Side-chain substitutions in a nanobody against ribosomal protein uL23

The target is a eukaryotic large ribosomal subunit protein uL23 N-terminal domain-containing protein.

Target sequence: MAPKPAAKVTKGAKDKKADVTAKAKKAALANKKGTAGKSAIKIRTKVHFFRPKTRTYKRDPLYARRSAPRLNKLDHFAVIKFPLTTESAMKKIEDNNTLVFIVETRANKSQIKAAVRKLYEIQADKINTLIRPDGSKKAYVRLTSDYDALDVANKIGII

Starting nanobody (VHH), numbered sequentially along the chain: DVQLVESGGGLVQPGGSLRLSCAASGFIEGINKMGWFRQAPGKEREFIGAIFVEQPITYYEVSEKGRFTISRDNSKNTLYLQMNSLRPEDTAVYYCAALVLYSPYYGERYWGQGTLVTVSS

Modelled complex:
Amino acid sequence: MAPKPAAKVTKGAKDKKADVTAKAKKAALANKKGTAGKSAIKIRTKVHFFRPKTRTYKRDPLYARRSAPRLNKLDHFAVIKFPLTTESAMKKIEDNNTLVFIVETRANKSQIKAAVRKLYEIQADKINTLIRPDGSKKAYVRLTSDYDALDVANKIGII
Amino acid sequence: DVQLVESGGGLVQPGGSLRLSCAASGFIEGINKMGWFRQAPGKEREFIGAIFVEQPITYYEVSEKGRFTISRDNSKNTLYLQMNSLRPEDTAVYYCAALVLYSPYYGERYWGQGTLVTVSS
């Protein structure tokens, strides 16, 4: 009668059914509670020392580190060199709400964003930069949805 | 090399007008744009406005729109700044600047010597 095995399999199947049910119940509880039942203390078993987080204070200086201000040589006049009017740049204006400029190589994205805002009264959403093979820096200045790159391009004379 | 010479500065009453000139000489064919800056005593040099030479598009610092007008005479290579409704706080040394492009990746900014504008009653 080793069906014998059928009886054992049935008993084993009953045990596996209970085990599967327990796993499902455990998983359901985990989904419901998330991390609520977990300890706040994490046991760290690595050899590495984790420096404790301590209170830090903002710097509140009583005097300037420099008595004389430095001249800002990379202002918005120097940052934006000229707009590009190539076929691909025009496609960016029409399709992606993006103006394309050649900018100073030393300029960072924050300086480009401030320069565009000061010069053209527009707000940039995202700025991507690259260095062209000739060594110049190209900036893709995507405008926020409040501004239309095509209208801005017409206003400043790119088109 | 580009040389810039400002003129037209002087003493003017509040509410008056003044026209500054900036004559450019030297490598003028390389000039990409020209502009005006000013520096009041004890303050940093601040931008007023500029004009692109190839496409005569002007633009101004937002706070100065309406009172100041920039124009350029291509035949004389001269940049102008018309200042109207002058106030005592407009008292400063006014500088002409030019951005000269020697190649697609290299350019330099040139300054004039400046011209003093004093607005006082």

Every structure and binding outcome here is a prediction from modeling, and none is a measurement.

1. The starting design serves as the first reference, and the first mutant changes binder glycine 35 to valine in CDR1. Gly35 only grazes target Phe77. The substitution likely makes the nanobody a looser binder in the model, and the reference is kept. The mutant cannot be placed on the target with confidence, so its contacts are unknown. A branched side chain may crowd the space that glycine leaves for the phenyl ring.

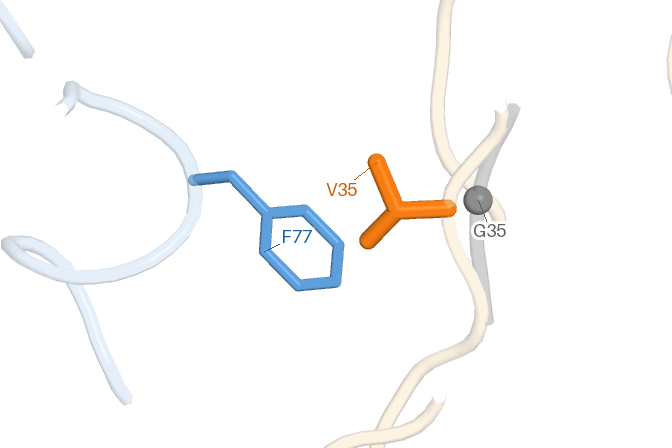
Glycine 35 to valine, overlaid on the reference pose beside target Phe77, with the old side chain in gray, the new in orange and target residues in blue. Each close-up shows one of several predicted models, with close polar atoms joined by dashes; the text goes by what most predictions agree on, which may be fewer bonds.

2. This mutant changes leucine 99 to methionine in CDR3, where the leucine rests against target Phe77. Binding-wise, the variant is predicted to be essentially unchanged, and Leu99 stays. Met99 touches target Phe77 and Ala78, while binder Tyr59 gains a contact with target Tyr120. Either hydrophobic side chain appears adequate beside the ring, and the added contacts bring no evident advantage.

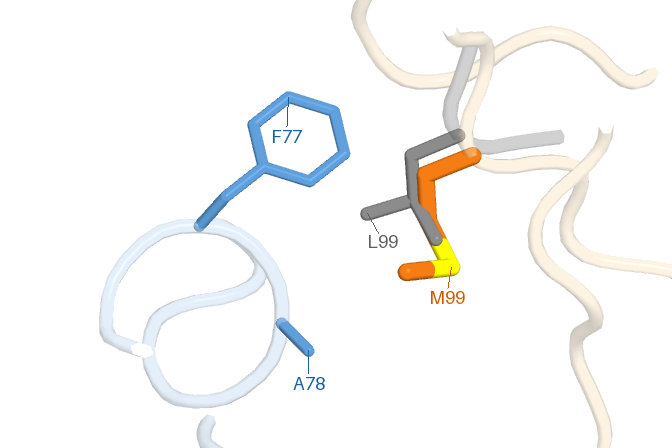
Leucine 99 to methionine, with target Phe77 and Ala78.

3. Glycine 35 to asparagine puts a polar amide at the CDR1 position that lightly touches target Phe77. Benchmarked against the reference, the mutant ranks lower for predicted binding and is set aside. Modeling yields no reliable complex. Since polar asparagine shares the fate of nonpolar valine, added volume is a likelier cause than polarity.

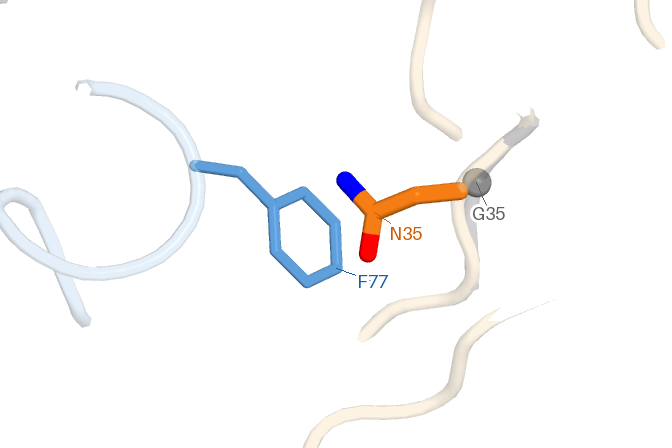
Glycine 35 to asparagine, overlaid on the reference pose, with target Phe77.

4. Arginine 109 to aspartate reverses a charge in CDR3. Arg109 forms a salt bridge with target Asp75, hydrogen-bonds to the backbone of target Lys73 and lies against target Phe77. In the computational screen, the substitution is predicted to weaken binding, so Arg109 is retained. The mutant's position on the target is uncertain. Aspartate presumably puts like charge near Asp75 and is too short to replace arginine along the ring.

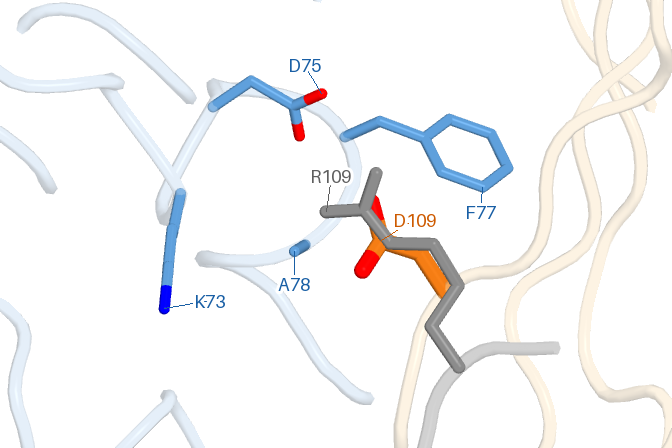
Arginine 109 to aspartate, with target Lys73, Asp75, Phe77 and Ala78.

5. Lysine 33 to leucine alters a CDR1 residue that contacts target Phe77 and hydrogen-bonds to the target backbone at Phe77 and Ile80. It seems from the prediction that leucine, when placed in the reference, is unfavorable to binding, and it is not adopted. No dependable binding geometry emerges. Leucine offers a hydrocarbon surface but lacks the ammonium group that donates hydrogen bonds to backbone carbonyls, which probably accounts for the loss.

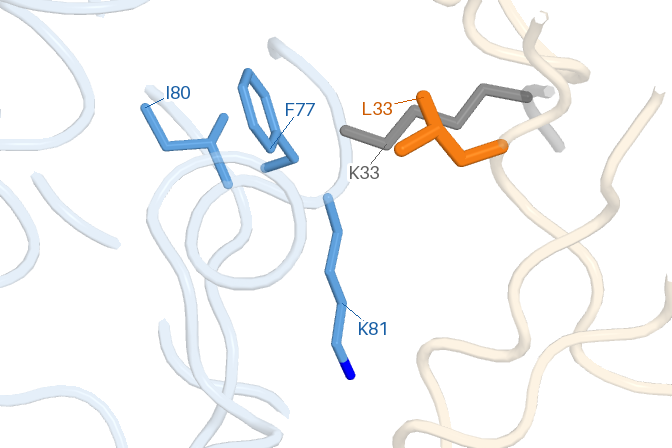
Lysine 33 to leucine, with target Phe77, Ile80 and Lys81.

6. Isoleucine 57 to serine shortens a CDR2 side chain that sits against target Ile156 and Gly157. The mutant is expected to bind the target about as well, and the reference keeps Ile57. Ser57 no longer reaches Gly157, but it still touches Ile156 and adds a hydrogen bond to that residue's backbone. The polar bond may compensate for the hydrophobic surface given up.

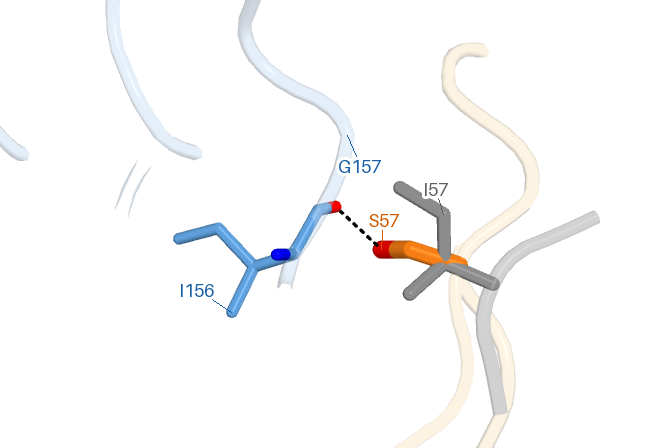
Isoleucine 57 to serine, with target Ile156 and Gly157.

7. Arginine 109 to glycine removes the CDR3 side chain that engages target Lys73, Asp75 and Phe77. By prediction, this likely makes a looser binder than the reference, which stands. The model settles on no trustworthy arrangement of the pair. Glycine brings no negative charge, so repulsion cannot explain both results at this position. The shared cause is more plausibly the loss of arginine's own interactions.

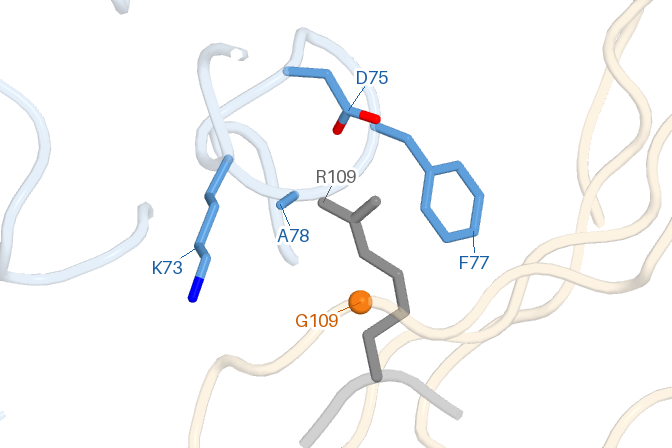
Arginine 109 to glycine, with target Lys73, Asp75, Phe77 and Ala78.

8. Glycine 35 to glutamine introduces a longer, flexible amide where CDR1 brushes target Phe77. In computed binding, the variant is impaired, and Gly35 remains. Its placement is too doubtful for contacts to be assigned. Flexibility apparently does not let the side chain escape the crowding inferred for valine and asparagine.

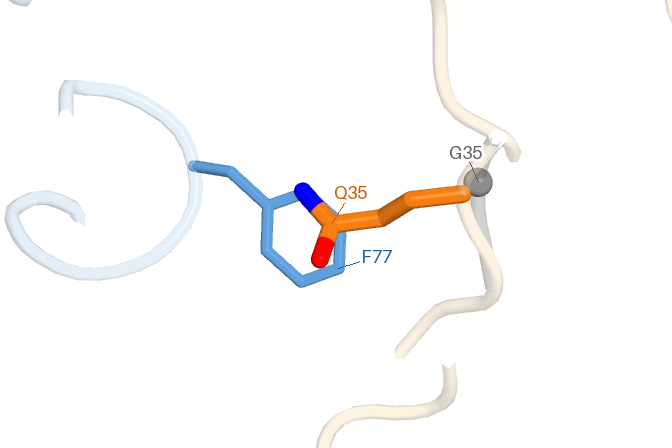
Glycine 35 to glutamine, overlaid on the reference pose, with target Phe77.

9. Tyrosine 105 to alanine trims a CDR3 residue that lies across target Asp134, Gly135 and Ser136, where a loop runs into a strand. Compared with the reference, the mutant ranks higher for predicted binding and becomes the new reference. Ala105 retains the contact with Gly135, and neighboring binder Pro104 now meets Asp134. The smaller side chain may let CDR3 settle more comfortably on this surface. Touching several target residues does not in itself make a side chain the best choice.

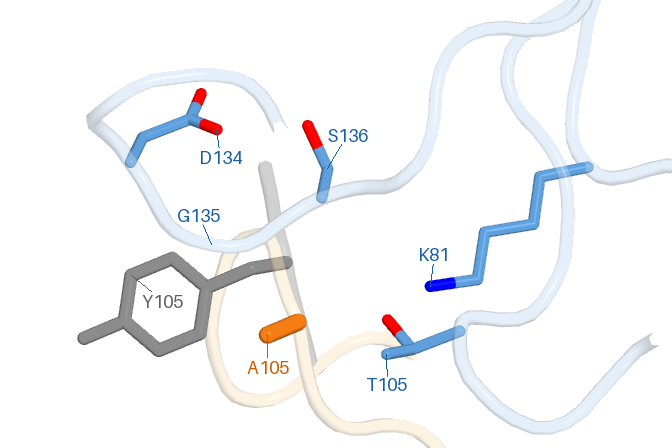
Tyrosine 105 to alanine, with target Lys81, Thr105, Asp134, Gly135 and Ser136.

10. With Ala105 carried forward, this mutant changes alanine 98 to aspartate in CDR3. Ala98 makes only marginal contact with target Phe77. The substitution is predicted to weaken binding greatly, and the reference is unchanged. No credible complex is obtained, so contacts cannot explain the size of the effect. One possibility is that a carboxylate at the base of the loop is shielded from water without a partner, disturbing the binder residues that surround Phe77.

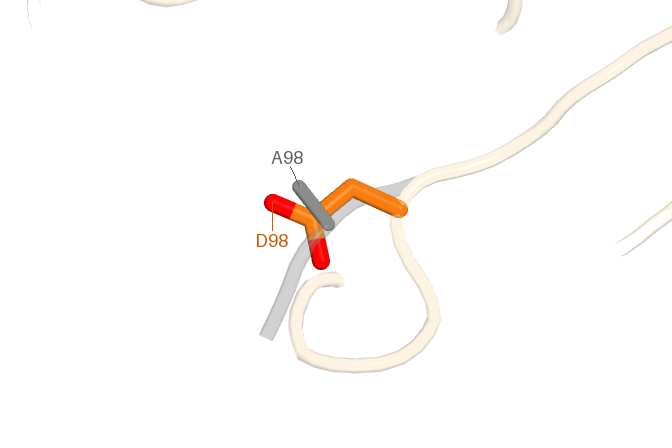
Alanine 98 to aspartate, with no target residue near enough to be drawn.

11. Glutamine 55 to threonine alters a CDR2 residue that just skims target Pro83 and Thr85. Placed in the reference, the substitution seems inconsequential for modeled binding, and Gln55 is kept. Thr55 has no persistent contact with the target. In the binder framework, Glu44 gains a contact with target Pro69, and Arg45 and Trp111 with target Leu71, without net benefit. Position 55 probably contributes little.

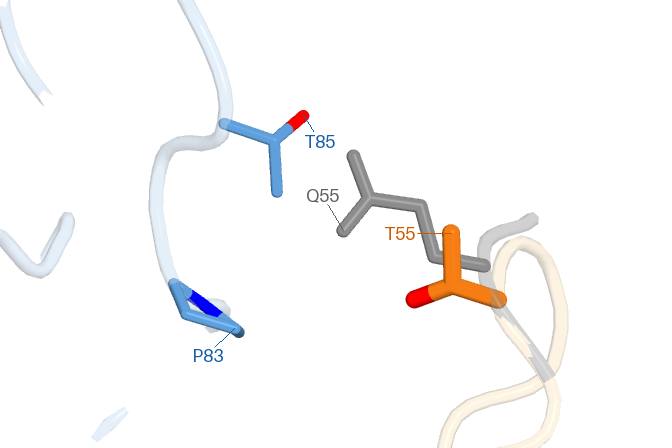
Glutamine 55 to threonine, with target Pro83 and Thr85.

12. Glycine 35 to tryptophan places an indole ring at the CDR1 site bordering target Phe77. The mutant is predicted to bind the target far worse and is not carried forward. As with the other replacements of Gly35, its bound orientation is unresolved. That the largest side chain brings the largest penalty supports the inference that this position must leave room for Phe77.

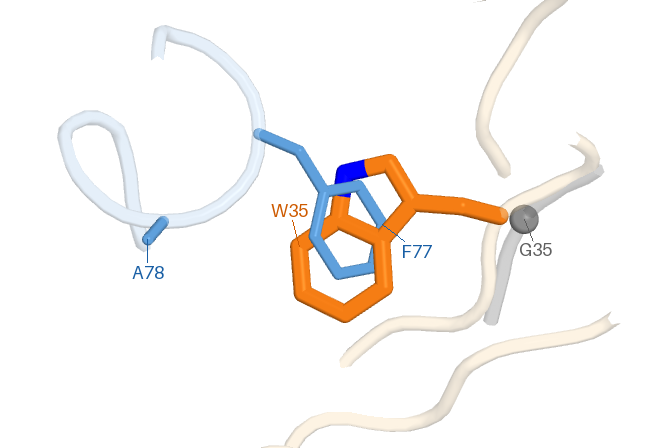
Glycine 35 to tryptophan, overlaid on the reference pose, with target Phe77 and Ala78.

13. Tyrosine 59 to arginine replaces a CDR2 ring that, in the current reference, leans on target Leu119 and Tyr120. The substitution likely gives a looser binder, according to the model, so Tyr59 stays. Arg59 makes no lasting target contact. Binder Glu61 also loses its salt bridge with target Lys118, and binder Val62 its contact with target Glu121. A charged group seems poorly suited to this hydrophobic helical patch, and losing the ring may loosen the adjoining framework's hold.

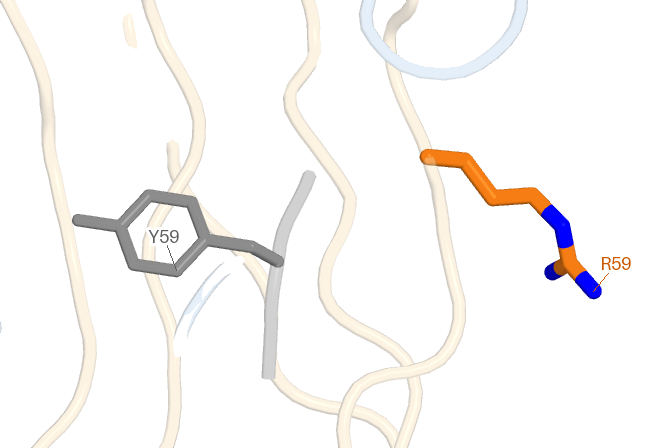
Tyrosine 59 to arginine, with the previous binder overlaid on the mutant's pose and no target residue near enough to be drawn.

14. Glycine 107 to serine adds a hydroxyl-bearing side chain at a CDR3 position with no consistent target contact. Binding-wise, the variant is predicted to be improved, and it becomes the reference, carrying both Ala105 and Ser107. The serine hydrogen-bonds to target Glu104, although binder Phe47 loses its contact with target Phe77. The new bond is the likely source of the gain, and replacing glycine may also steady the loop.

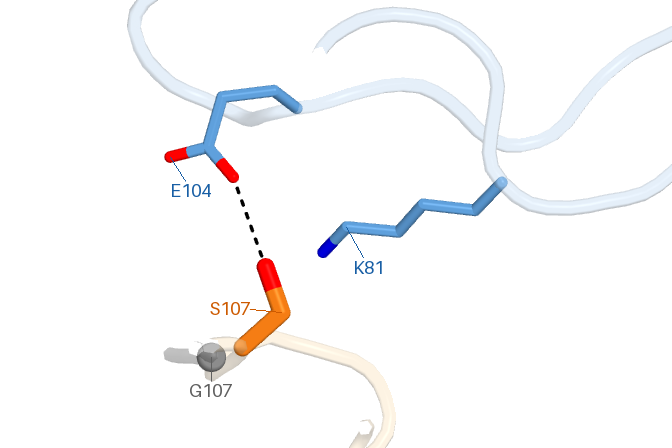
Glycine 107 to serine, with target Lys81 and Glu104.

15. Isoleucine 57 to phenylalanine enlarges a CDR2 residue that now touches only target Ile156. Set against the reference, the mutant ranks higher for computed binding and is adopted. Phe57 keeps the Ile156 contact and also reaches target Tyr120 and Lys155. The ring appears to bridge two helical segments, a reach that neither isoleucine nor serine shows, which would explain why those two perform alike.

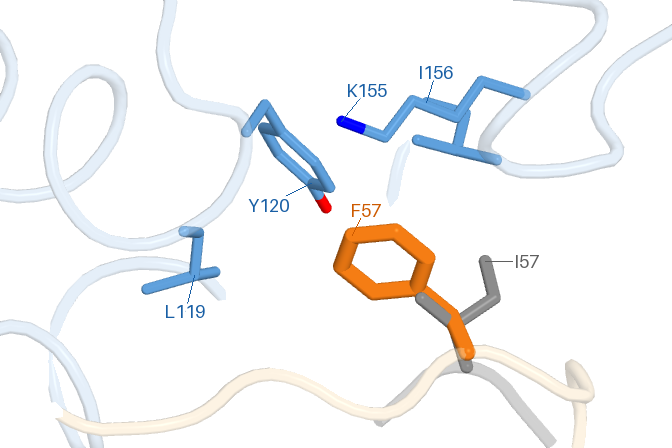
Isoleucine 57 to phenylalanine, with target Leu119, Tyr120, Lys155 and Ile156.

The best design overall combines tyrosine 105 to alanine, glycine 107 to serine and isoleucine 57 to phenylalanine. It is predicted to bind far better than the starting nanobody, and its interface is modeled with confidence.

Final sequence: DVQLVESGGGLVQPGGSLRLSCAASGFIEGINKMGWFRQAPGKEREFIGAIFVEQPFTYYEVSEKGRFTISRDNSKNTLYLQMNSLRPEDTAVYYCAALVLYSPAYSERYWGQGTLVTVSS

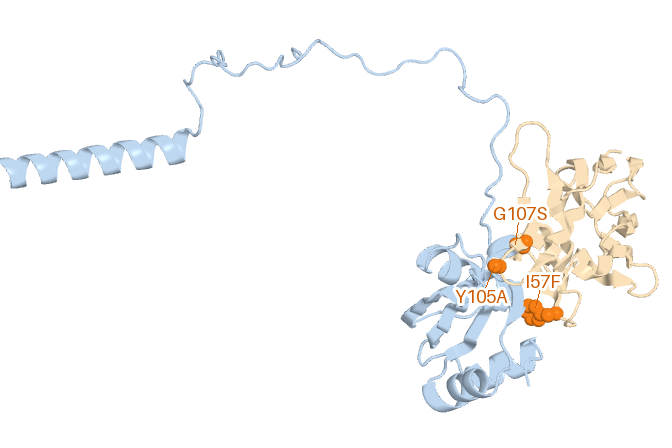
The final complex, with the target in pale blue, the binder in pale orange and the side chains that differ from the start as orange spheres.

The predictions favor a binder that encloses target Phe77. Binder Phe37, Ala50, Ala97 and Leu99 give it nonpolar surroundings, with methionine tolerated at 99. Two long, positively charged binder side chains also touch the ring while making polar links: Lys33 to the target backbone at Phe77 and Ile80, and Arg109 to target Asp75.

Around this center, the models favor aromatic residues at binder positions 57 and 59, with Phe57 against target Tyr120, Lys155 and Ile156, and Tyr59 against target His76 and Leu119 in the final complex. Binder Glu61 and Lys65 form salt bridges with target Lys118 and Glu121, respectively, though neither is tested by substitution. In CDR3, the preference is for a small residue at 105, facing target Gly135 and Ser136, and a small hydrogen-bond donor at 107, facing target Glu104.

In the binder, the predictions argue against giving up the basic side chains at 33 and 109 or exchanging the ring at 59 for arginine. They disfavor every tested replacement of Gly35, and reserve the heaviest penalties for tryptophan there and aspartate at 98.